Side-chain preferences in a minibinder against a PemK/MazF family toxin

The binder covers a surface of strand, loop and helix on a type II toxin-antitoxin system PemK/MazF family toxin from Gammaproteobacteria. Several acidic side chains lie there among nonpolar ones. All complexes described here are models, and all outcomes are predictions drawn from them, not measurements.

Target sequence: MLKFQPKANTIVMCDFKGFIVPEMVKNRPALVIKKNNQNAKLVTILPISTTKPEPMSEMHIPIAGPIDGKEAWIKCDMLTTVCIERLDRLKIRKDNKNEWVVKSLEDETFELVKKTIAKYFNF

Starting binder, 77 residues: GITVSSNFRASKKAQDKLNKILKKYKGKDSKEVTLDGKKYRVIPRSSKKFANTEMNNFVIKDGDDVVGAVLITRKKQ

Backbone model:
């Protein structure tokens, strides 16, 4: 688990244990949207899913999956605040070893994410 | 096969036109496309290959505003 808040646009693993279907309920990548400025243990995130949304909408931003090369979707309608104890760095397998990596979206894609959140909330 | 995943919203005809263009596009330069009578720039971004799969990401701009993203996934059998 992380000891410090990750910065915005960091892709992390999030343990959604205790959430209830149809919420995200598995250990899945998440995109950090904002660090909480008043509580250093809280961050606000969006989950990243490998399940194709049906129907697709403008709230679902497609990306290449950050760890396994599958199609993935940032679910901009599922903004969630979590404790950093749910978070860890991304882990990939390389040369029969697990490696921790840091990944982020390209700036223009993160800009689209922020605009899509604002649109979802009618801001 | 080729799959298209997009958060860009437009008419069915505009969506089909855009998808057809992007399924064929292999360039690295931006491309102007008219969709529903409005001009957009389509900009290739990341490309990723692994195993039998290639993924190409595009952003759609209206002027300076990013208004959509499209992922083209090409799977060889």
């Amino acid at each position: 688990m992380l000891k410090f808040q990750p910065k915005a646009n960091t892709i992390v693993m999030c343990d959604f244990k205790g959430f209830i279907v149809p919420e995200m309920v598995k250990n899945r990548p998440a995109l950090v949207i904002k660090k909480n400025n008043q509580n250093a243990k809280l961050v606000t995130i969006l989950p990243i899913s490998t399940t194709k949304p049906e129907p697709m909408s403008e709230m679902h931003i497609p990306i290449a999956g950050p760890i396994d090369g599958k199609e993935a979707w940032i679910k901009c309608d599922m903004l969630t605040t979590v404790c950093i104890e749910r978070l860890d760095r991304l882990k990939i397998r390389k040369d029969n070893k697990n490696e921790w990596v840091v990944k982020s979206l390209e700036d223009e894609t993160f800009e689209l994410v922020k605009k899509t959140i604002a649109k979802y909330f009618n801001f | 096969g080729i799959t298209v995943s997009s958060n860009f919203r437009a008419s069915k005809k505009a969506q089909d036109k855009l998808n057809k263009i992007l399924k064929k596009y292999k360039g690295k330069d931006s491309k102007e496309v008219t969709l529903d009578g409005k001009k957009y720039r389509v900009i290739p971004r990341s490309s990723k290959k692994f195993a039998n799969t290639e993924m190409n990401n595009f952003v759609i701009k209206d002027g300076d505003d990013v208004v959509g993203a499209v992922l083209i996934t090409r799977k060889k059998q």

Every replacement is made in the binder, and each variant is compared with the current lead, initially the starting design.

1. Isoleucine is introduced in place of Leu71, which rests against target Pro62, Ile63 and Glu71 from the fifth strand. The result is a predicted loss. Isoleucine reaches the same residues, but hydrogen bonds from binder Thr3 to target Glu71 and from binder Ser46 to target Glu106 disappear. Branching nearer the backbone may shift how the sheet sits.

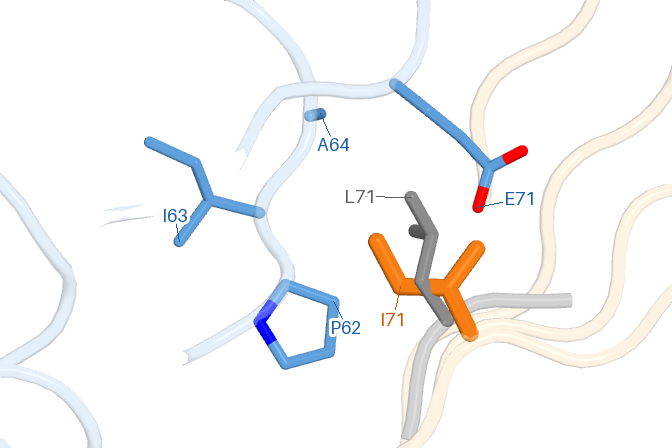
Isoleucine in place of Leu71 near target Pro62, Ile63, Ala64 and Glu71, with the old side chain gray, the new one orange and target residues blue. Only one of the repeated predictions is pictured each time, with dashes for its possible hydrogen bonds; the text follows the consensus of the predictions, so the two can differ.

2. This variant has isoleucine in place of Val59, which contacts target Glu108, and alanine in place of Gly68, which grazes target Leu112. The modelled interface improves, making this the current lead. Both positions keep their partners, so the contacts do not explain the gain; slightly fuller packing against the helix is possible.

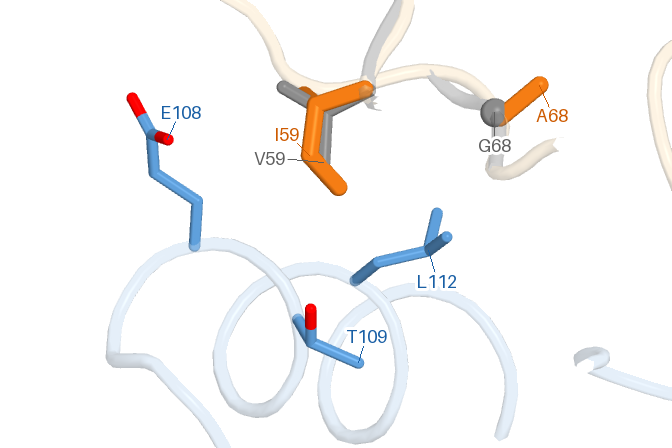
Isoleucine in place of Val59 and alanine in place of Gly68, with target Glu108, Thr109 and Leu112.

3. Asparagine goes in place of Arg45, a third-strand residue salt-bridged to target Glu108. The replacement is predicted to be advantageous and is carried forward. Asn45 hydrogen-bonds to target Thr109 and touches Glu106, which also gains a salt bridge from binder Lys48. The shorter side chain probably lets this strand settle against Glu106.

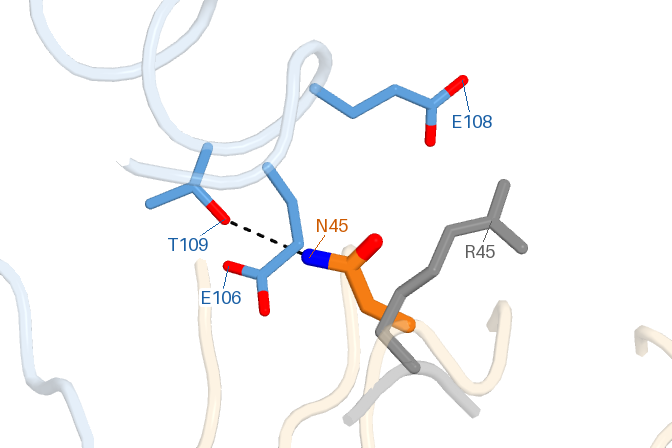
Asparagine in place of Arg45, with target Glu106, Glu108 and Thr109.

4. The variant combines isoleucine in place of Phe8, glutamine in place of Arg9, tyrosine in place of Phe50 and proline in place of Val66. Phe8 has no lasting contact, while the others touch target Glu58, Gly69 and Leu112, respectively. A predicted gain makes this the current lead. Pro66 spreads across target Glu111, Leu112 and Lys115, Tyr50 adds target Asp68, and positions 8 and 9 gain no partners. Broader coverage may help, though no single replacement can be credited.

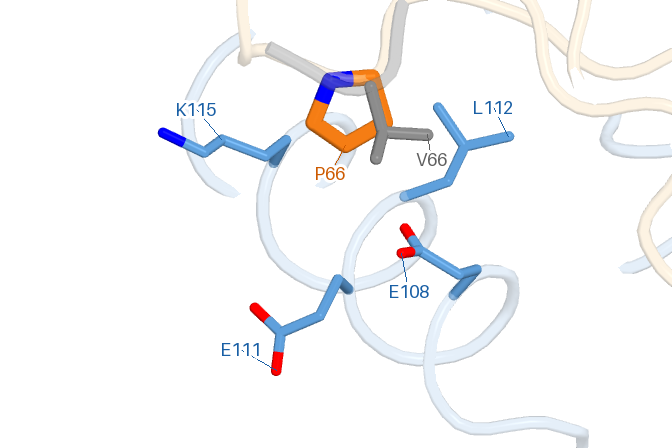
Proline in place of Val66, with target Glu108, Glu111, Leu112 and Lys115.

5. Tyrosine is tried in place of Leu71, which still meets target Pro62, Ile63 and Glu71. The modelled interface deteriorates sharply. The ring trades Glu71 for Ala64, and binder Thr3 again loses its hydrogen bond. Together with the isoleucine result, this suggests a site suited to leucine's particular shape.

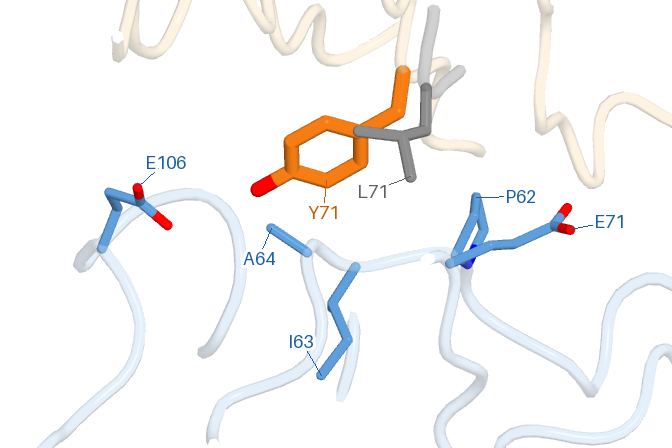
Tyrosine in place of Leu71, with target Pro62, Ile63, Ala64, Glu71 and Glu106.

6. Tyrosine stands in place of Asn7, a loop residue that hydrogen-bonds to the backbone of target Glu58 and touches His60 and Pro62. A large predicted loss follows. Tyr7 lies along target Met56, Ser57 and Glu58, without the hydrogen bond. The ring is probably too large to sit where the amide does.

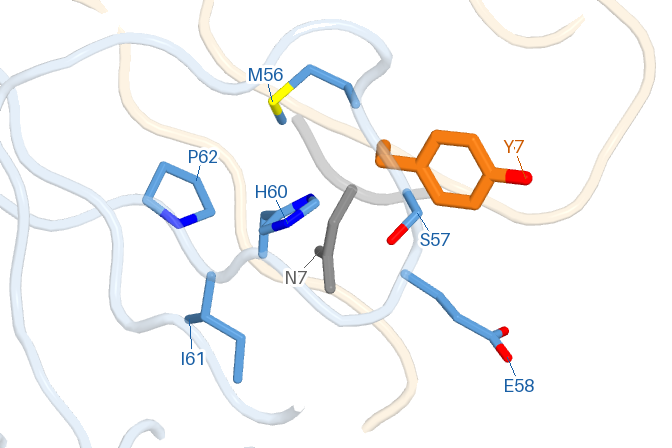
Tyrosine in place of Asn7, with target Met56 to Glu58 and His60 to Pro62.

7. Arginine is put in place of Lys61, the fourth-strand salt-bridge partner of target Glu108. The replacement is predicted to be tolerated, with no clear gain, and lysine stays. The bridge persists, although binder Ser5 loses its hydrogen bond to target Trp73. Either positive side chain appears to serve.

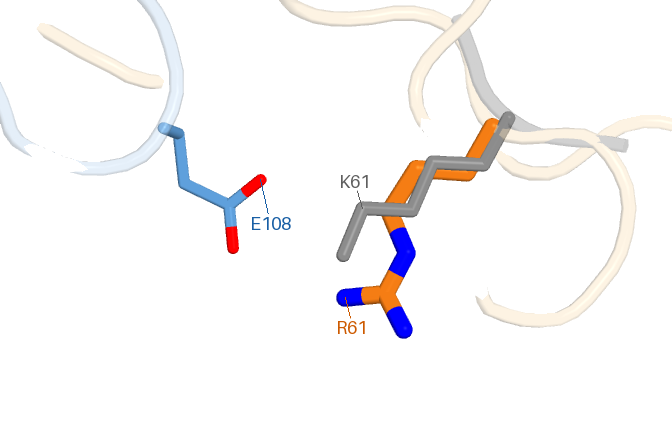
Arginine in place of Lys61, with target Glu108.

8. This variant has tyrosine in place of Asn45, arginine in place of Ser46, asparagine in place of Met55 and leucine in place of Ala69. On the target, Asn45 hydrogen-bonds to Thr109 and Ser46 to Glu106, Met55 covers Ala64 and Gly69 to Glu71, and Ala69 touches Pro62. The set is predicted to be damaging. Tyr45 and Leu69 add contacts, but Arg46 only brushes target Glu106, binder Lys48 loses its salt bridge, and Asn55 gives up target Lys70 and Glu71. These losses may outweigh the additions, which include a hydrogen bond from Asn55 to the target's Gly69 backbone.

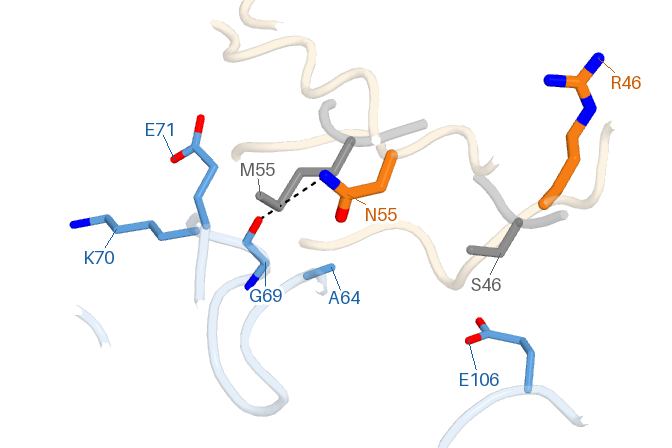
Asparagine in place of Met55 and arginine in place of Ser46, with target Ala64, Gly69 to Glu71 and Glu106.

9. The replacements are alanine in place of Ser5, phenylalanine in place of Ile59, tyrosine in place of Lys61 and isoleucine in place of Val70. Ser5 meets target Pro62 and Trp73, Ile59 and Lys61 engage target Glu108, and Val70 has no consistent partner. The predicted loss is large, and the binder cannot be placed reliably. Two rings near Glu108 and the removal of a positive charge are plausible causes, neither isolated here.

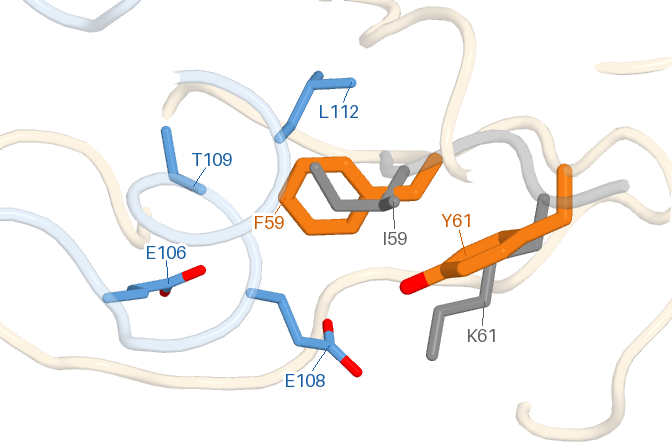
Phenylalanine in place of Ile59 and tyrosine in place of Lys61, with target Glu106, Glu108, Thr109 and Leu112.

10. Tryptophan in place of Ser6 accompanies tyrosine in place of Ala69. Ser6 skims target Met56 and Pro62, and Ala69 lies against that proline. The modelled interface deteriorates severely, leaving the binder's position uncertain. One or both rings may exceed the room available.

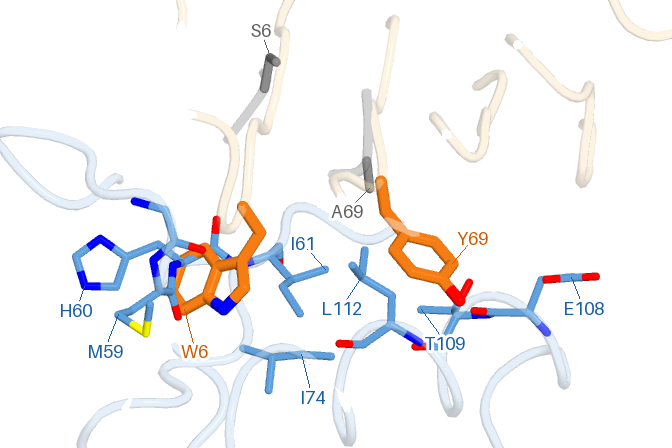
Tyrosine in place of Ala69 and tryptophan in place of Ser6, overlaid on the lead's pose, with target Glu58 to Ile61, Ile74, Glu108, Thr109 and Leu112.

11. Glutamate is introduced in place of Met55, Asp65 and Ala69, with leucine in place of Ala68. Met55 covers the target patch around Gly69, Asp65 pairs with target Lys115, and the alanines at 68 and 69 lie by target Leu112 and Pro62. The combination is predicted to be highly damaging and yields no dependable arrangement. Added negative charge facing an acidic surface is a likely contributor.

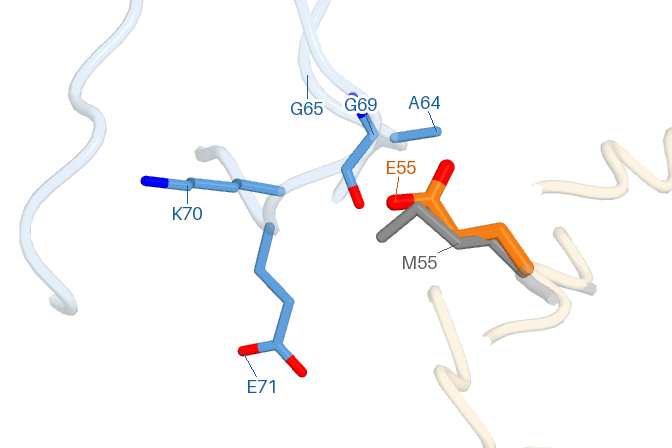
Glutamate in place of Met55, overlaid on the lead's pose, with target Ala64, Gly65 and Gly69 to Glu71.

12. Lysine goes in place of Asn7, which contacts target Glu58, His60 and Pro62. The outcome is a large predicted loss. Lys7 touches only target Ser57 and Glu58, making neither a salt bridge nor the backbone hydrogen bond. As with tyrosine, a longer side chain seems unable to reproduce the fit of asparagine.

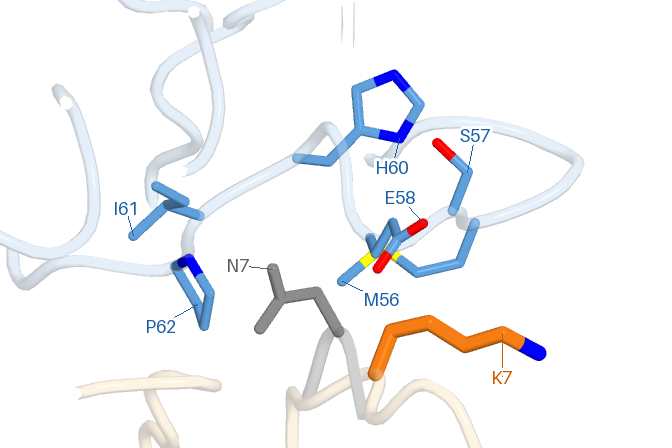
Lysine in place of Asn7, with target Met56 to Glu58 and His60 to Pro62.

13. This variant carries lysine in place of Gln9, arginine in place of Asn45, aspartate in place of Tyr50 and valine in place of Ile59. The old residues meet, in order, target Glu58, Thr109, the Asp68 and Gly69 pair, and Glu108. The modelled interface deteriorates greatly. Lys9 and Arg45 form salt bridges to target Glu58 and Glu108, but Asp50 holds no steady contact, and binder Ser46 and Lys48 release target Glu106. The new bridges apparently cannot offset the loosening of the third strand.

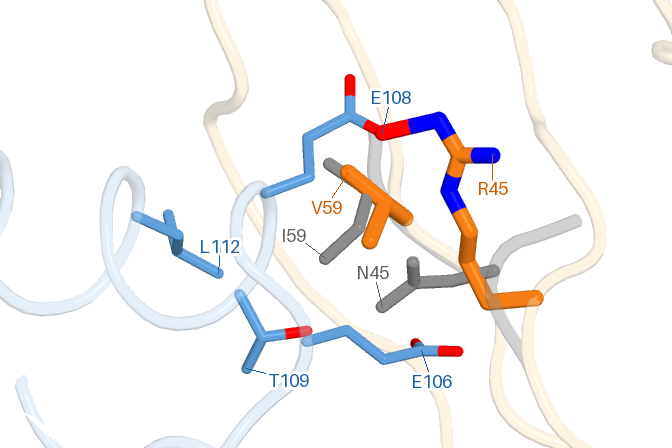
Arginine in place of Asn45 and valine in place of Ile59, with target Glu106, Glu108, Thr109 and Leu112.

14. Phenylalanine is tested in place of Pro66, which sits against target Glu111, Leu112 and Lys115. The predicted loss is severe, with no trustworthy model of the complex. Since both valine and proline are accommodated, the aromatic ring is probably too bulky for this helix face.

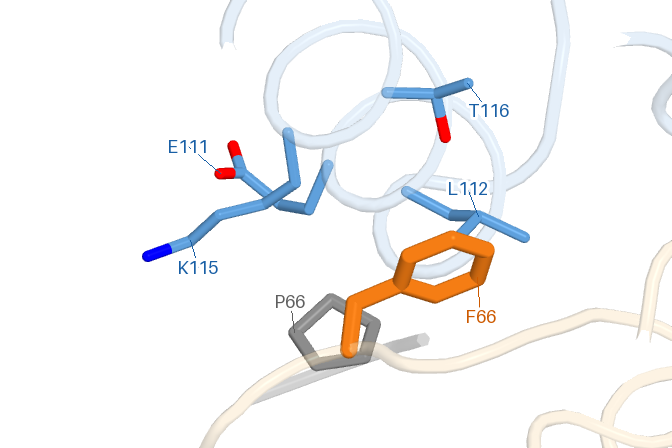
Phenylalanine in place of Pro66, overlaid on the lead's pose, with target Glu111, Leu112, Lys115 and Thr116.

15. Glutamate is put in place of Lys61, which pairs with target Glu108. This is predicted to be very damaging, and the binder finds no well-defined position. Charge reversal probably turns attraction into repulsion, consistent with the tolerance of arginine.

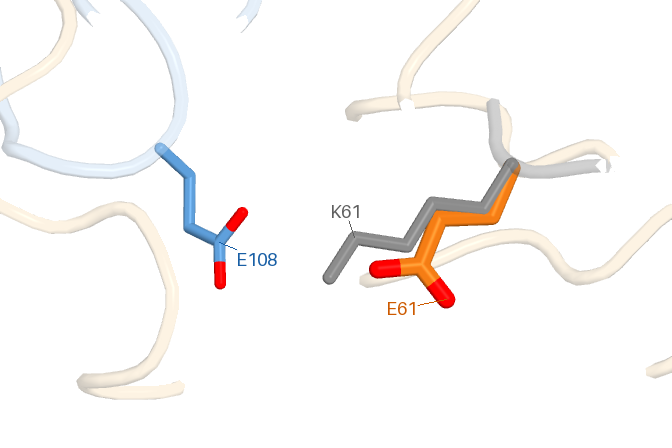
Glutamate in place of Lys61, overlaid on the lead's pose, with target Glu108.

16. The variant has threonine in place of Asn7, tyrosine in place of Gln9, leucine in place of Pro66 and methionine in place of Ala68. The first two old residues contact target Glu58, and the last two lie by target Leu112. A large predicted loss results, and the new contacts cannot be assigned with confidence. Removing Asn7 and enlarging position 66 both echo earlier losses, though their shares are unknown.

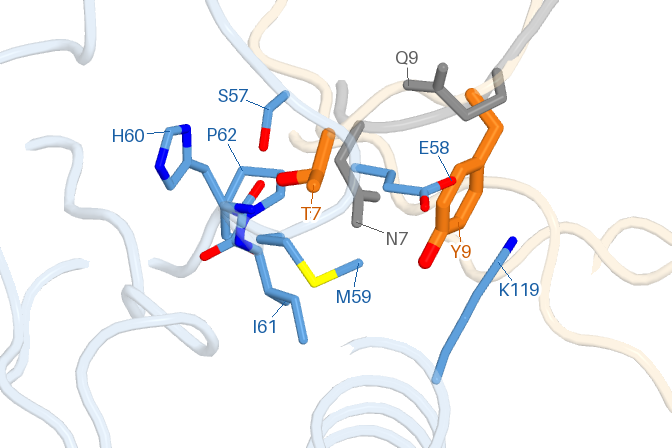
Threonine in place of Asn7 and tyrosine in place of Gln9, overlaid on the lead's pose, with target Ser57 to Pro62 and Lys119.

17. Lysine in place of Ser5 comes with asparagine in place of Ser6, phenylalanine in place of Asn7 and glutamate in place of Asn57. All the old residues touch target Pro62, Ser6 and Asn57 only lightly, and Ser5 and Asn7 hydrogen-bond to target Trp73 and Glu58. The modelled interface deteriorates drastically, with no credible placement. Each replacement adds size, so crowding around Pro62 is a reasonable inference.

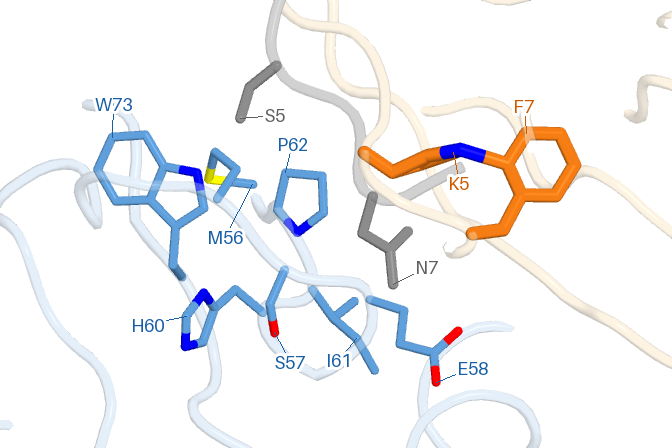
Lysine in place of Ser5 and phenylalanine in place of Asn7, overlaid on the lead's pose, with target Met56 to Glu58, His60 to Pro62 and Trp73.

18. Arginine alone is restored in place of Asn45, the hydrogen-bond partner of target Thr109. The predicted loss is large. The salt bridge to target Glu108 returns, but binder Ser46 no longer nestles against target Glu106, and binder Ser5 and Asn7 lose contacts with target Trp73 and His60. In agreement with variant 3, the bridge seems to come at the expense of the wider fit.

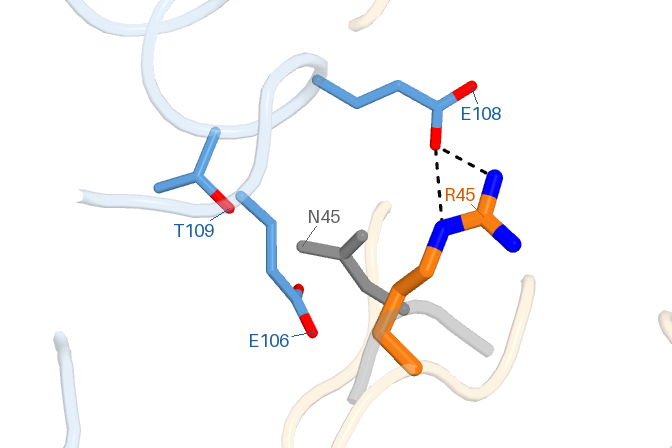
Arginine in place of Asn45, with target Glu106, Glu108 and Thr109.

The best design overall is variant 4, which includes the replacements of variants 2 and 3. Its interface is modelled with confidence, and it is predicted to be far better than the starting design.

Final binder: GITVSSNIQASKKAQDKLNKILKKYKGKDSKEVTLDGKKYRVIPNSSKKYANTEMNNFIIKDGDDPVAAVLITRKKQ

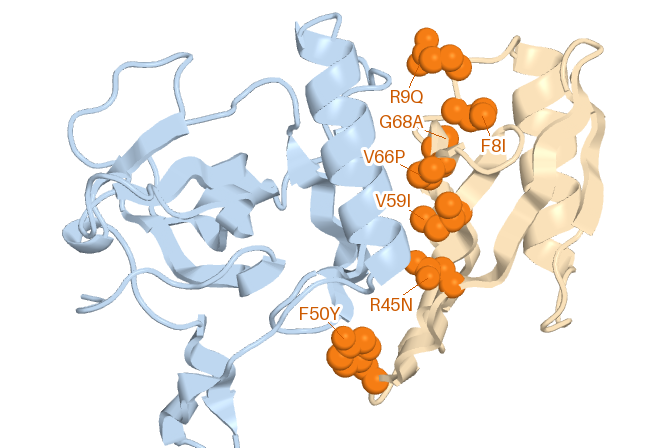
The whole final complex, with the target pale blue, the binder pale orange and side chains that differ from the start as orange spheres.

The predictions favor a close fit of modestly sized side chains, with charge at selected sites. Single replacements give the clearest support: binder Asn7 at the backbone of target Glu58, Asn45 at target Thr109, Leu71 over target Pro62 and Ile63, lysine or arginine at position 61 opposite target Glu108, and a compact residue such as proline at position 66 against the helix.

Less directly, the models favor hydrogen bonds from binder Thr3 and Thr73 to target Glu71, Ser46 and Lys48 at target Glu106, and Asp65 opposite target Lys115. Binder Tyr50 and Met55 cover the patch around target Gly69, and Ile59 lies against target Glu108. The predictions disfavor large side chains at binder positions 7 and 66, isoleucine or tyrosine at 71, negative charge at 61 and arginine at 45, despite its salt bridge. Bulk at positions 6 and 69 is also suspect, although it is tested only in combination.